# Tuning a nanobody against an Acidobacterium Hpt domain

The starting design is a 113-residue nanobody that sits against a mostly helical face of its target, an Hpt domain-containing protein from Acidobacterium. All structures and binding effects described here come from computation, not from experiment.

Target sequence: MALDDEKLATIQIKLDAIWKASKPALLERLATLESSCGEWLDHPENEDARQTAHDAAHKLAGVLGTFGLARGSQIASEIERIVSTPGHEPLPQMPHLLAELREMIVVKQ

Starting nanobody: DVQLQASGGGSVQAGGSLRLSCVASQNVSKIWMMGWYRQVPGSQRERVALIMFANIKYAGSVEGRFTISRDNAKNSIYLQMNNLKPEDSAVYYCRAWDSGQYWGQGTQVTVSS

Backbone model:
Amino acid sequence: MALDDEKLATIQIKLDAIWKASKPALLERLATLESSCGEWLDHPENEDARQTAHDAAHKLAGVLGTFGLARGSQIASEIERIVSTPGHEPLPQMPHLLAELREMIVVKQ
Amino acid sequence: DVQLQASGGGSVQAGGSLRLSCVASQNVSKIWMMGWYRQVPGSQRERVALIMFANIKYAGSVEGRFTISRDNAKNSIYLQMNNLKPEDSAVYYCRAWDSGQYWGQGTQVTVSS
């Protein structure tokens, strides 16, 4: 049975508050992802950058769904998959995935 | 298909300043990463500065002297180069990442002592 409207509204207020408290840390992790992906795109042999990107993407993929950003979690998972292969050059879609991910996190109130 | 047009190079005395411009054929606000690279004859191109939305990285040799910026209204990025040194002399190229990698034509910077 679905929760009644009053309980659903209370849960949503709490989730909104947690999102607002969490957003700065999520933006910092996104900045880490963008910076490490940029370094890897420029120097594909840089394994430290690839591994940093992997870790940041993994952590974002694991948390964004909690805040109702299912598409953001899917994007982060795709970036994680791309950066999981050592020695491969970045795929052409990676810059667009990063831009979409940033927009989704920034726009959410 | 991003087309890039770099300009603003020239000759300047050591300690002087120059501002390079790179105009993009697409809205730069939608281009994830753009940057400036430089090349002296006989060397590989080297990264000078990158801009990734709000994130900026500089080569150590130019940090504190060079500033990269973005102007969405003019579809441009800039490189403000202050306190120029003779070792900054090079051909400077702008670069963009979108559905592929794109380079502008070079602009020559010459710093005399």
């Amino acid at each position: 049975m679905a929760l009644d409207d009053e309980k659903l509204a209370t849960i949503q207020i709490k989730l909104d508050a947690i999102w607002k408290a969490s957003k700065p840390a999520l933006l910092e992790r996104l900045a880490t992802l963008e910076s490490s992906c940029g370094e890897w795109l420029d120097h594909p042999e840089n394994e430290d950058a690839r591994q940093t990107a992997h870790d940041a993407a993994h952590k974002l993929a694991g948390v964004l769904g909690t805040f109702g950003l299912a598409r953001g979690s899917q994007i982060a998972s795709e970036i994680e998959r791309i950066v999981s292969t050592p020695g491969h050059e970045p795929l052409p879609q990676m810059p667009h995935l990063l831009a979409e991910l940033r927009e989704m996190i920034v726009v959410k109130q | 298909d991003v087309q890039l047009q770099a300009s603003g190079g020239g000759s300047v005395q050591a300690g002087g300043s120059l501002r390079l411009s790179c105009v993009a054929s697409q809205n730069v606000s939608k281009i994830w990463m753009m940057g400036w690279y430089r090349q002296v004859p006989g060397s590989q191109r080297e990264r000078v500065a990158l801009i990734m939305f709000a994130n900026i990285k500089y080569a150590g040799s130019v940090e504190g002297r060079f500033t990269i910026s973005r102007d969405n209204a003019k579809n441009s990025i800039y490189l403000q180069m202050n306190n120029l040194k003779p070792e900054d002399s090079a051909v400077y190229y702008c670069r963009a990442w979108d559905s592929g990698q794109y380079w502008g034509q070079g602009t020559q910077v010459t710093v005399s002592s």

Residues are numbered sequentially along each chain, not by an antibody numbering scheme.

From the binder's CDR1, Trp32 lies across the target's Glu34, Cys37, Gly38, Leu41, Pro95 and Leu98, while Met33 covers Gly38. In CDR2, Met52 rests on the target's Ser35, Phe53 meets its Ala99 and Arg102, and Asn55 and Lys57 make polar contacts along the helix running from Ala31 to Glu39.

The binder's framework takes part too: Tyr37 hydrogen-bonds to the target's Asp42, and Arg47 forms salt bridges with Glu39 and Asp42. From CDR3, Arg95, Trp97 and Asp98 reach the target's Asp42, Leu41 and His96, respectively. Each trial mutates the running best, which at first is this design.

## Trial 1: K57E

How does the K57E variant compare with the running best in affinity for the target? It is predicted to fall short.

The binder's Lys57 hydrogen-bonds to the target's Ser35 and forms a salt bridge with Glu39. The variant cannot be placed reliably, so its contacts are unknown, but glutamate would bring a negative charge toward an acidic partner, probably turning attraction into repulsion. Lys57 stays.

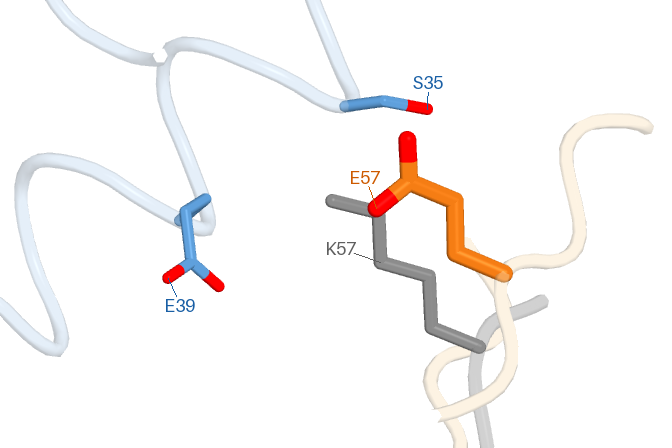
K57E beside the target's Ser35 and Glu39, with the old side chain in gray, the new one in orange and target residues in blue. Dashes in these pictures mark polar contacts in a single prediction; a bond that most other predictions lack is treated as absent in the text.

## Trial 2: N55K

Would swapping the running best for the N55K variant improve our hit? No, the prediction is a lateral change.

In CDR2, Asn55 hydrogen-bonds to the target's Glu34 and the backbone of Ala31. Lysine gives up those bonds, stays against Ala31 and reaches Glu28 for a salt bridge. One polar arrangement seems to compensate for the other, and the mutation is not adopted.

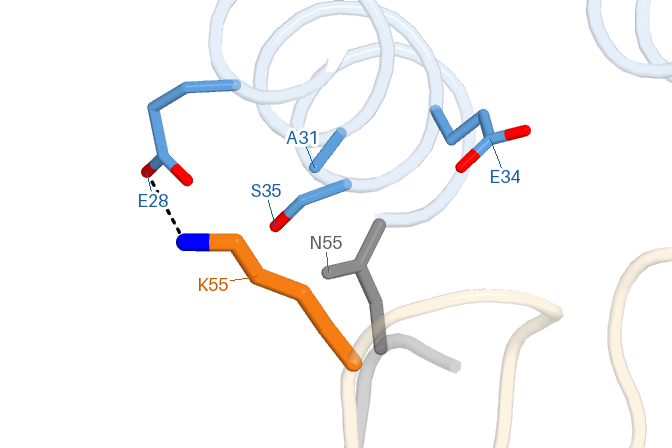
N55K with the target's Glu28, Ala31, Glu34 and Ser35.

## Trial 3: D98P

What is the call on D98P: keep, cut or indifferent? Cut, because predicted binding worsens.

The binder's Asp98 hydrogen-bonds to the target's His96, and with proline no dependable binding geometry emerges. Proline's side chain cannot make that bond, but its ring also restricts the backbone and could distort CDR3. This trial alone cannot separate those explanations.

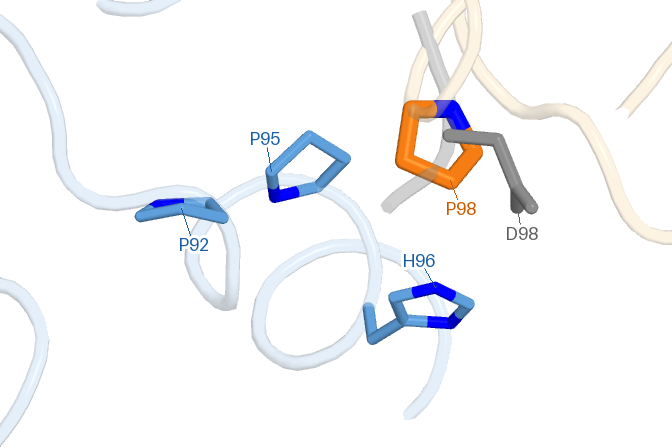
D98P laid onto the earlier design's pose, near the target's Pro92, Pro95 and His96.

## Trial 4: D98S

In which direction does D98S push binding? Hardly anywhere, according to the prediction.

Serine also loses the hydrogen bond to the target's His96 and only grazes Pro92 and Pro95. That bond therefore looks dispensable, making backbone restriction the likelier trouble with proline. With nothing gained, Asp98 remains.

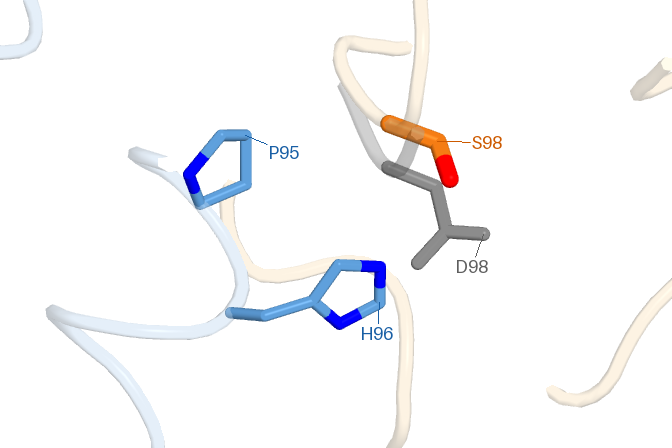
D98S near the target's Pro95 and His96.

## Trial 5: N55Y

Is the N55Y variant affinity-enhancing, affinity-reducing or neutral? It is computed to be affinity-reducing.

Tyrosine displaces the asparagine that bonds to the target's Ala31 and Glu34, and the resulting complex is too uncertain to interpret. Lysine loses those bonds without a net cost, so the bulky, rigid ring may be the difficulty. The mutation is dropped.

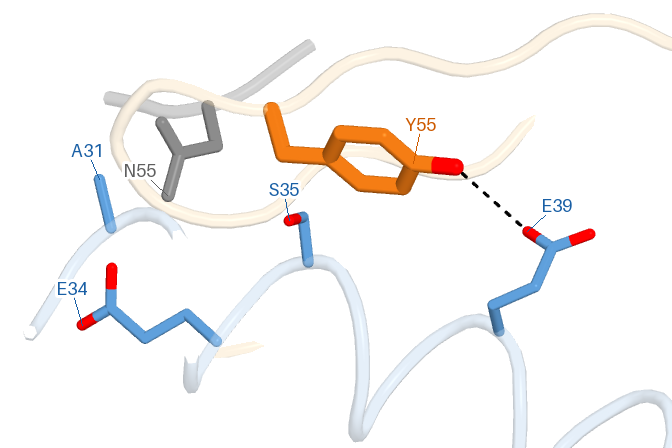
N55Y with the target's Ala31, Glu34, Ser35 and Glu39.

## Trial 6: D98T

What effect does D98T have on binding? The modelled effect is roughly neutral.

Threonine trades aspartate's hydrogen bond for faint contact with the target's Pro92, Pro95 and His96. Elsewhere, the binder's Asn55 no longer rests against the target's Ala31. Position 98 appears to accept several small polar residues, and the running best is unchanged.

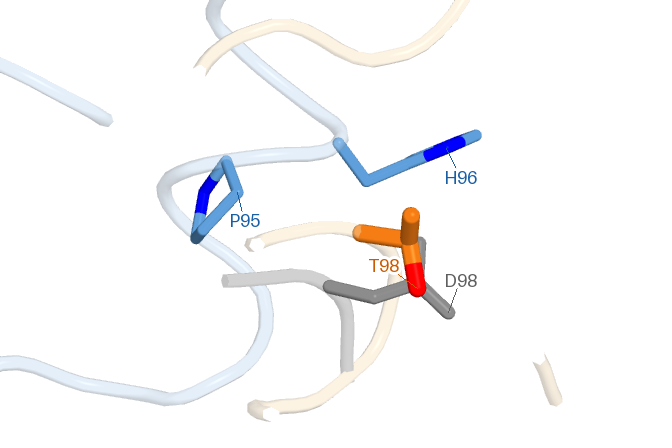
D98T near the target's Pro95 and His96.

## Trial 7: M52L+S99F

How does M52L+S99F measure up to the running best? Its predicted affinity is lower.

The binder's Met52 lies against the target's Ser35, while Ser99 in CDR3 just brushes Pro92 and His96. The variant settles into no trustworthy pose. Branched leucine might fit less well than flexible methionine, or phenylalanine might crowd the loop, but neither mutation can be blamed individually. Both are discarded.

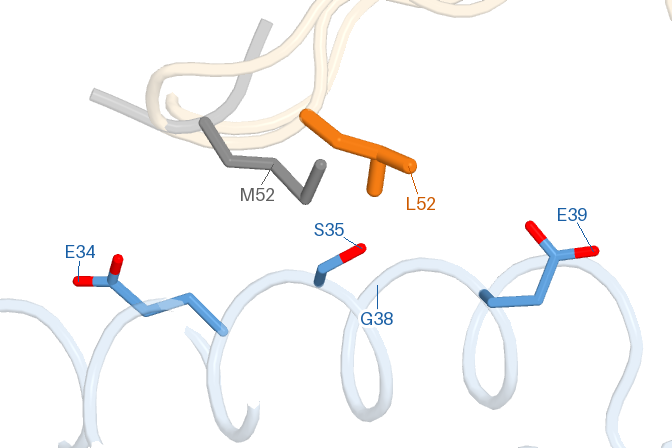
The M52L mutation with the target's Glu34, Ser35, Gly38 and Glu39.

## Trial 8: S99N

Would switching to the S99N variant give us a better binder? Yes, an improvement is predicted.

Like serine, asparagine at binder position 99 skims the target's Pro92 and His96, and it also comes lightly against Gln93. A somewhat longer polar side chain may suit this polar edge, though such faint contacts do not really explain the gain. S99N joins the running best.

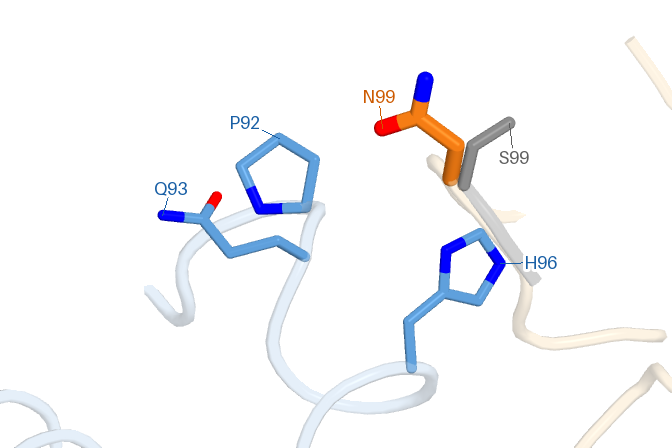
S99N beside the target's Pro92, Gln93 and His96.

## Trial 9: K57S

Should we keep K57S, cut it or stay indifferent? Cut it, as computed binding becomes far worse.

Serine is uncharged and much shorter than the lysine that reaches the target's Ser35 and Glu39, and the variant's placement is unreliable. Since serine adds no repelling charge, the two substitutions at position 57 together suggest that lysine's own reach and positive charge matter.

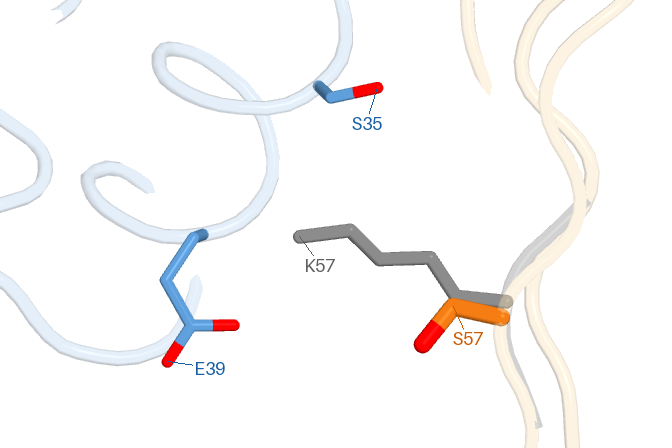
K57S with the target's Ser35 and Glu39.

## Trial 10: W32Y

Which way does W32Y move binding? Upward, in the prediction.

Tyrosine retains tryptophan's contacts with the target's Glu34, Gly38, Pro95 and Leu98. It lets go of Cys37 and Leu41 but hydrogen-bonds to the backbone of Glu34 and Gly38. Elsewhere, the binder's Lys30 gains a salt bridge with the target's Glu103, and the binder's Phe53 comes against Glu34.

Glycine leaves an open spot on a helix, and a single ring may settle there more comfortably than tryptophan's double ring. W32Y is carried forward alongside S99N.

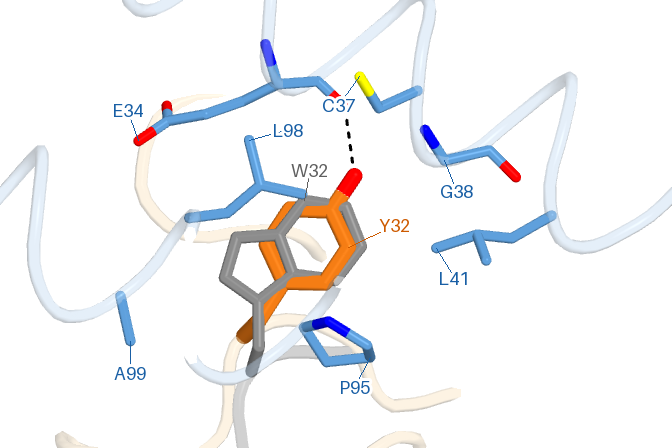
W32Y among the target's Glu34, Cys37, Gly38, Leu41, Pro95, Leu98 and Ala99.

## Trial 11: Y32F+N55K

Does Y32F+N55K enhance affinity, reduce it or leave it alone? The pair is predicted to enhance it.

Without the hydroxyl, the binder's Phe32 loses the backbone hydrogen bonds, but it keeps tyrosine's packing and adds the target's Leu41. At binder position 55, asparagine's bond to the Ala31 backbone and contact with Ser35 give way to lysine's glancing contact with both. The salt bridge from the binder's Lys30 disappears.

A nonpolar ring plausibly suits this greasy patch, and N55K alone was neutral earlier. That was a different background, however, so the credit belongs to the pair. Both enter the running best.

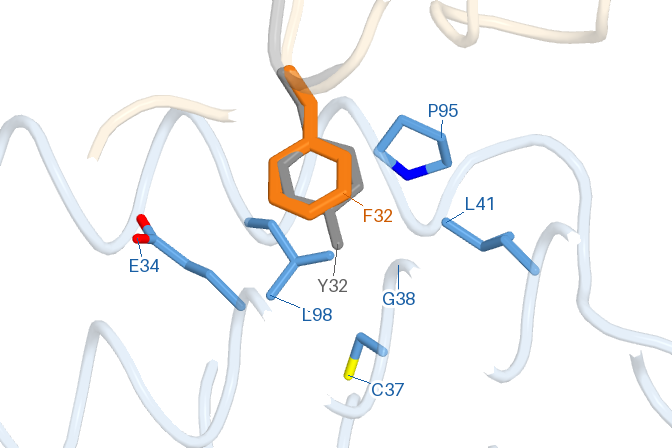
The Y32F mutation among the target's Glu34, Cys37, Gly38, Leu41, Pro95 and Leu98.

## Trial 12: K55Y

How would you characterise the effect of K55Y? It is unfavorable, with modelled binding suffering.

Where lysine only skirts the target's Ala31 and Ser35, tyrosine presses against Ser35. The binder's Arg47 and Met52 gain contact with the target's Asp42 and Gly38, respectively, but its Lys57 loses a hydrogen bond to Ser35. The ring may be intruding on that useful neighbor, which could also explain the N55Y result. Lys55 stays.

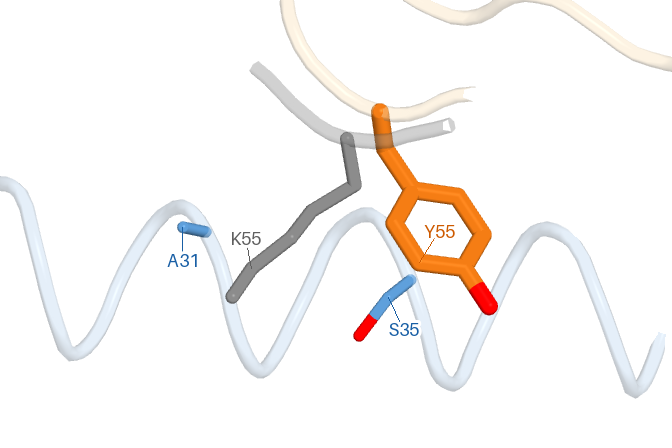
K55Y beside the target's Ala31 and Ser35.

## Trial 13: K30H

Where does the K30H variant stand against the running best? Their predicted affinities match closely.

Lysine and histidine at this CDR1 position both have only marginal contact with the target's Ala99. With the Glu103 salt bridge already gone, there seems little to lose. The mutation is not taken up.

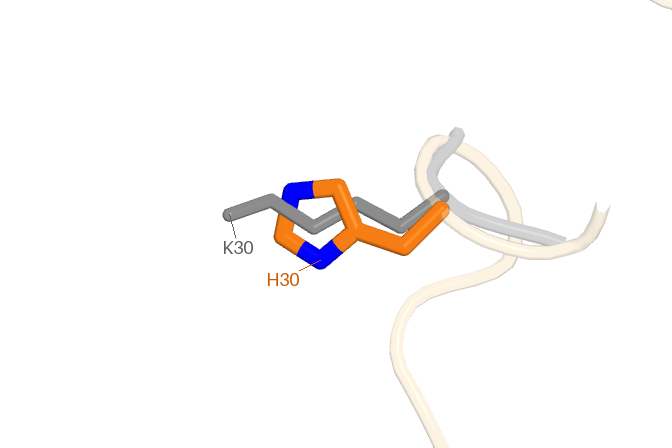
K30H, with no target residue close enough to be drawn.

## Trial 14: F32L

Would moving to the F32L variant improve the design? No, it is predicted to be a large setback.

The binder's Phe32 spans the target's Glu34, Gly38, Leu41, Pro95 and Leu98. Leucine keeps only Pro95 and picks up His96. Other binder residues shift too: Phe53 leaves the target's Ala99 and Arg102 for Pro95 and Leu98, Met52 gains Gly38, and Trp97 loses Pro95.

Hydrophobicity alone appears insufficient, and a flat ring is probably needed to bridge the two helices. Phe32 is retained.

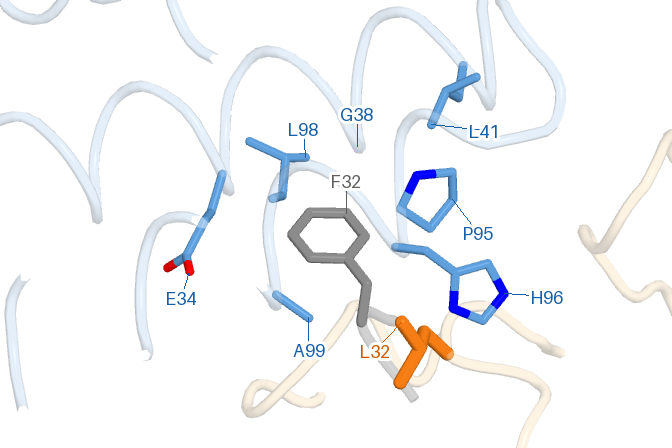
F32L among the target's Glu34, Gly38, Leu41, Pro95, His96, Leu98 and Ala99.

## Trial 15: F53V

Is F53V one to keep, cut or shrug at? Cut it, since binding is expected to weaken.

The binder's Phe53 touches the target's Glu34, Ala99 and Arg102, whereas valine reaches only Arg102. The binder's Met33 also loses the target's Leu41, and its Trp97 loses Pro95. The larger ring likely both covers more surface and helps seat the other loops.

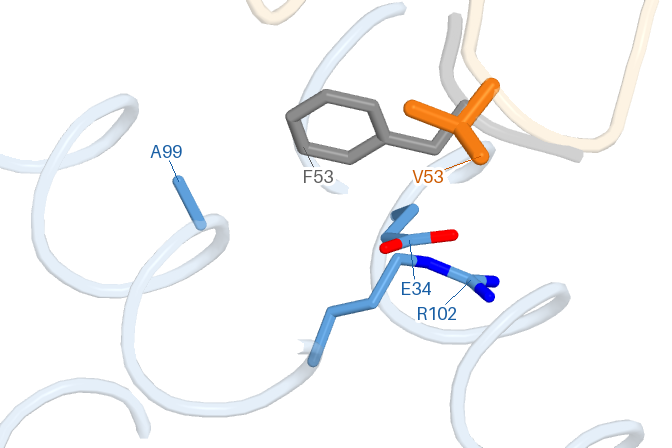
F53V with the target's Glu34, Ala99 and Arg102.

## Trial 16: R95K

In which direction does R95K shift binding? By the calculation, it stays about where it is.

The binder's Arg95 forms a salt bridge with the target's Asp42, which lysine only just reaches. The loss may cost little because the positive charge remains and the binder's Tyr37 and Arg47 also engage Asp42. Arg95 is kept.

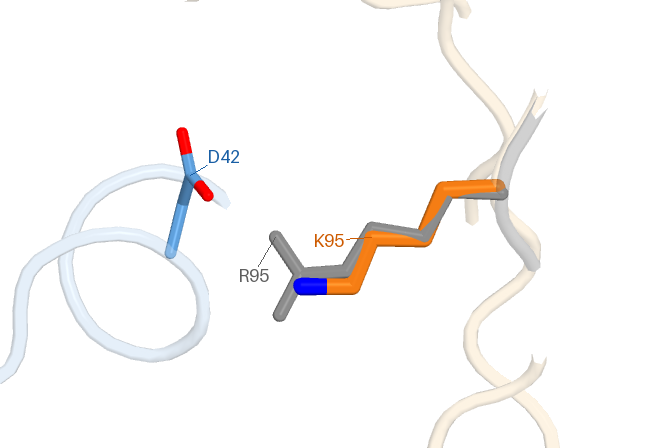
R95K near the target's Asp42.

## The resulting design

The overall best comes from trial 11 and differs from the start by W32F+N55K+S99N. It is predicted to bind far better than the starting design, with a confidently modelled interface. In that model, the binder's Asn99 rests against the target's His96, and its Gly100 makes a backbone-to-backbone hydrogen bond with Pro92.

Final nanobody: DVQLQASGGGSVQAGGSLRLSCVASQNVSKIFMMGWYRQVPGSQRERVALIMFAKIKYAGSVEGRFTISRDNAKNSIYLQMNNLKPEDSAVYYCRAWDNGQYWGQGTQVTVSS

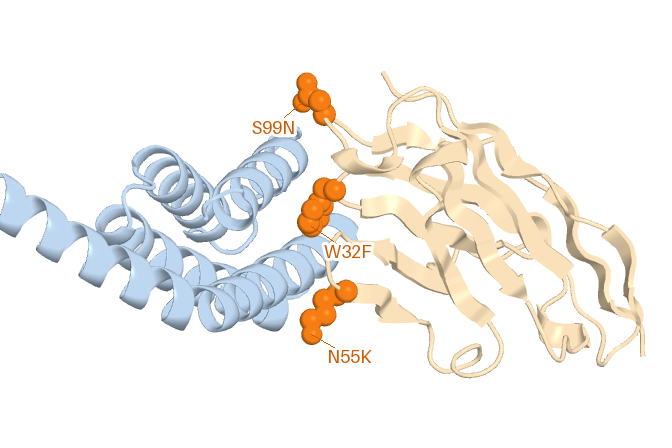
The whole final complex, with the target in pale blue, the binder in pale orange and side chains that differ from the start as orange spheres.

## What this target wants from a binder

The predictions favor aromatic rings at two binder positions. Position 32 spans the target's Glu34, Gly38, Leu41, Pro95 and Leu98, and a single ring does best there, with phenylalanine in the top design. Phe53 covers the target's Glu34, Ala99 and Arg102.

They also favor positive charge facing the target's Glu39 and Asp42, especially the binder's Lys57, while position 95 accepts arginine or lysine. The binder's Met33, Tyr37, Arg47 and Trp97 make contacts throughout the search's starting and final models, but their importance is untested.

The binder's edges appear more forgiving: lysine or histidine at 30, asparagine or lysine at 55, and aspartate, serine or threonine at 98. Asparagine is preferred over serine at 99.

The predictions argue against leucine at 32, valine at 53, tyrosine at 55, glutamate or serine at 57, proline at 98 and the combination M52L+S99F.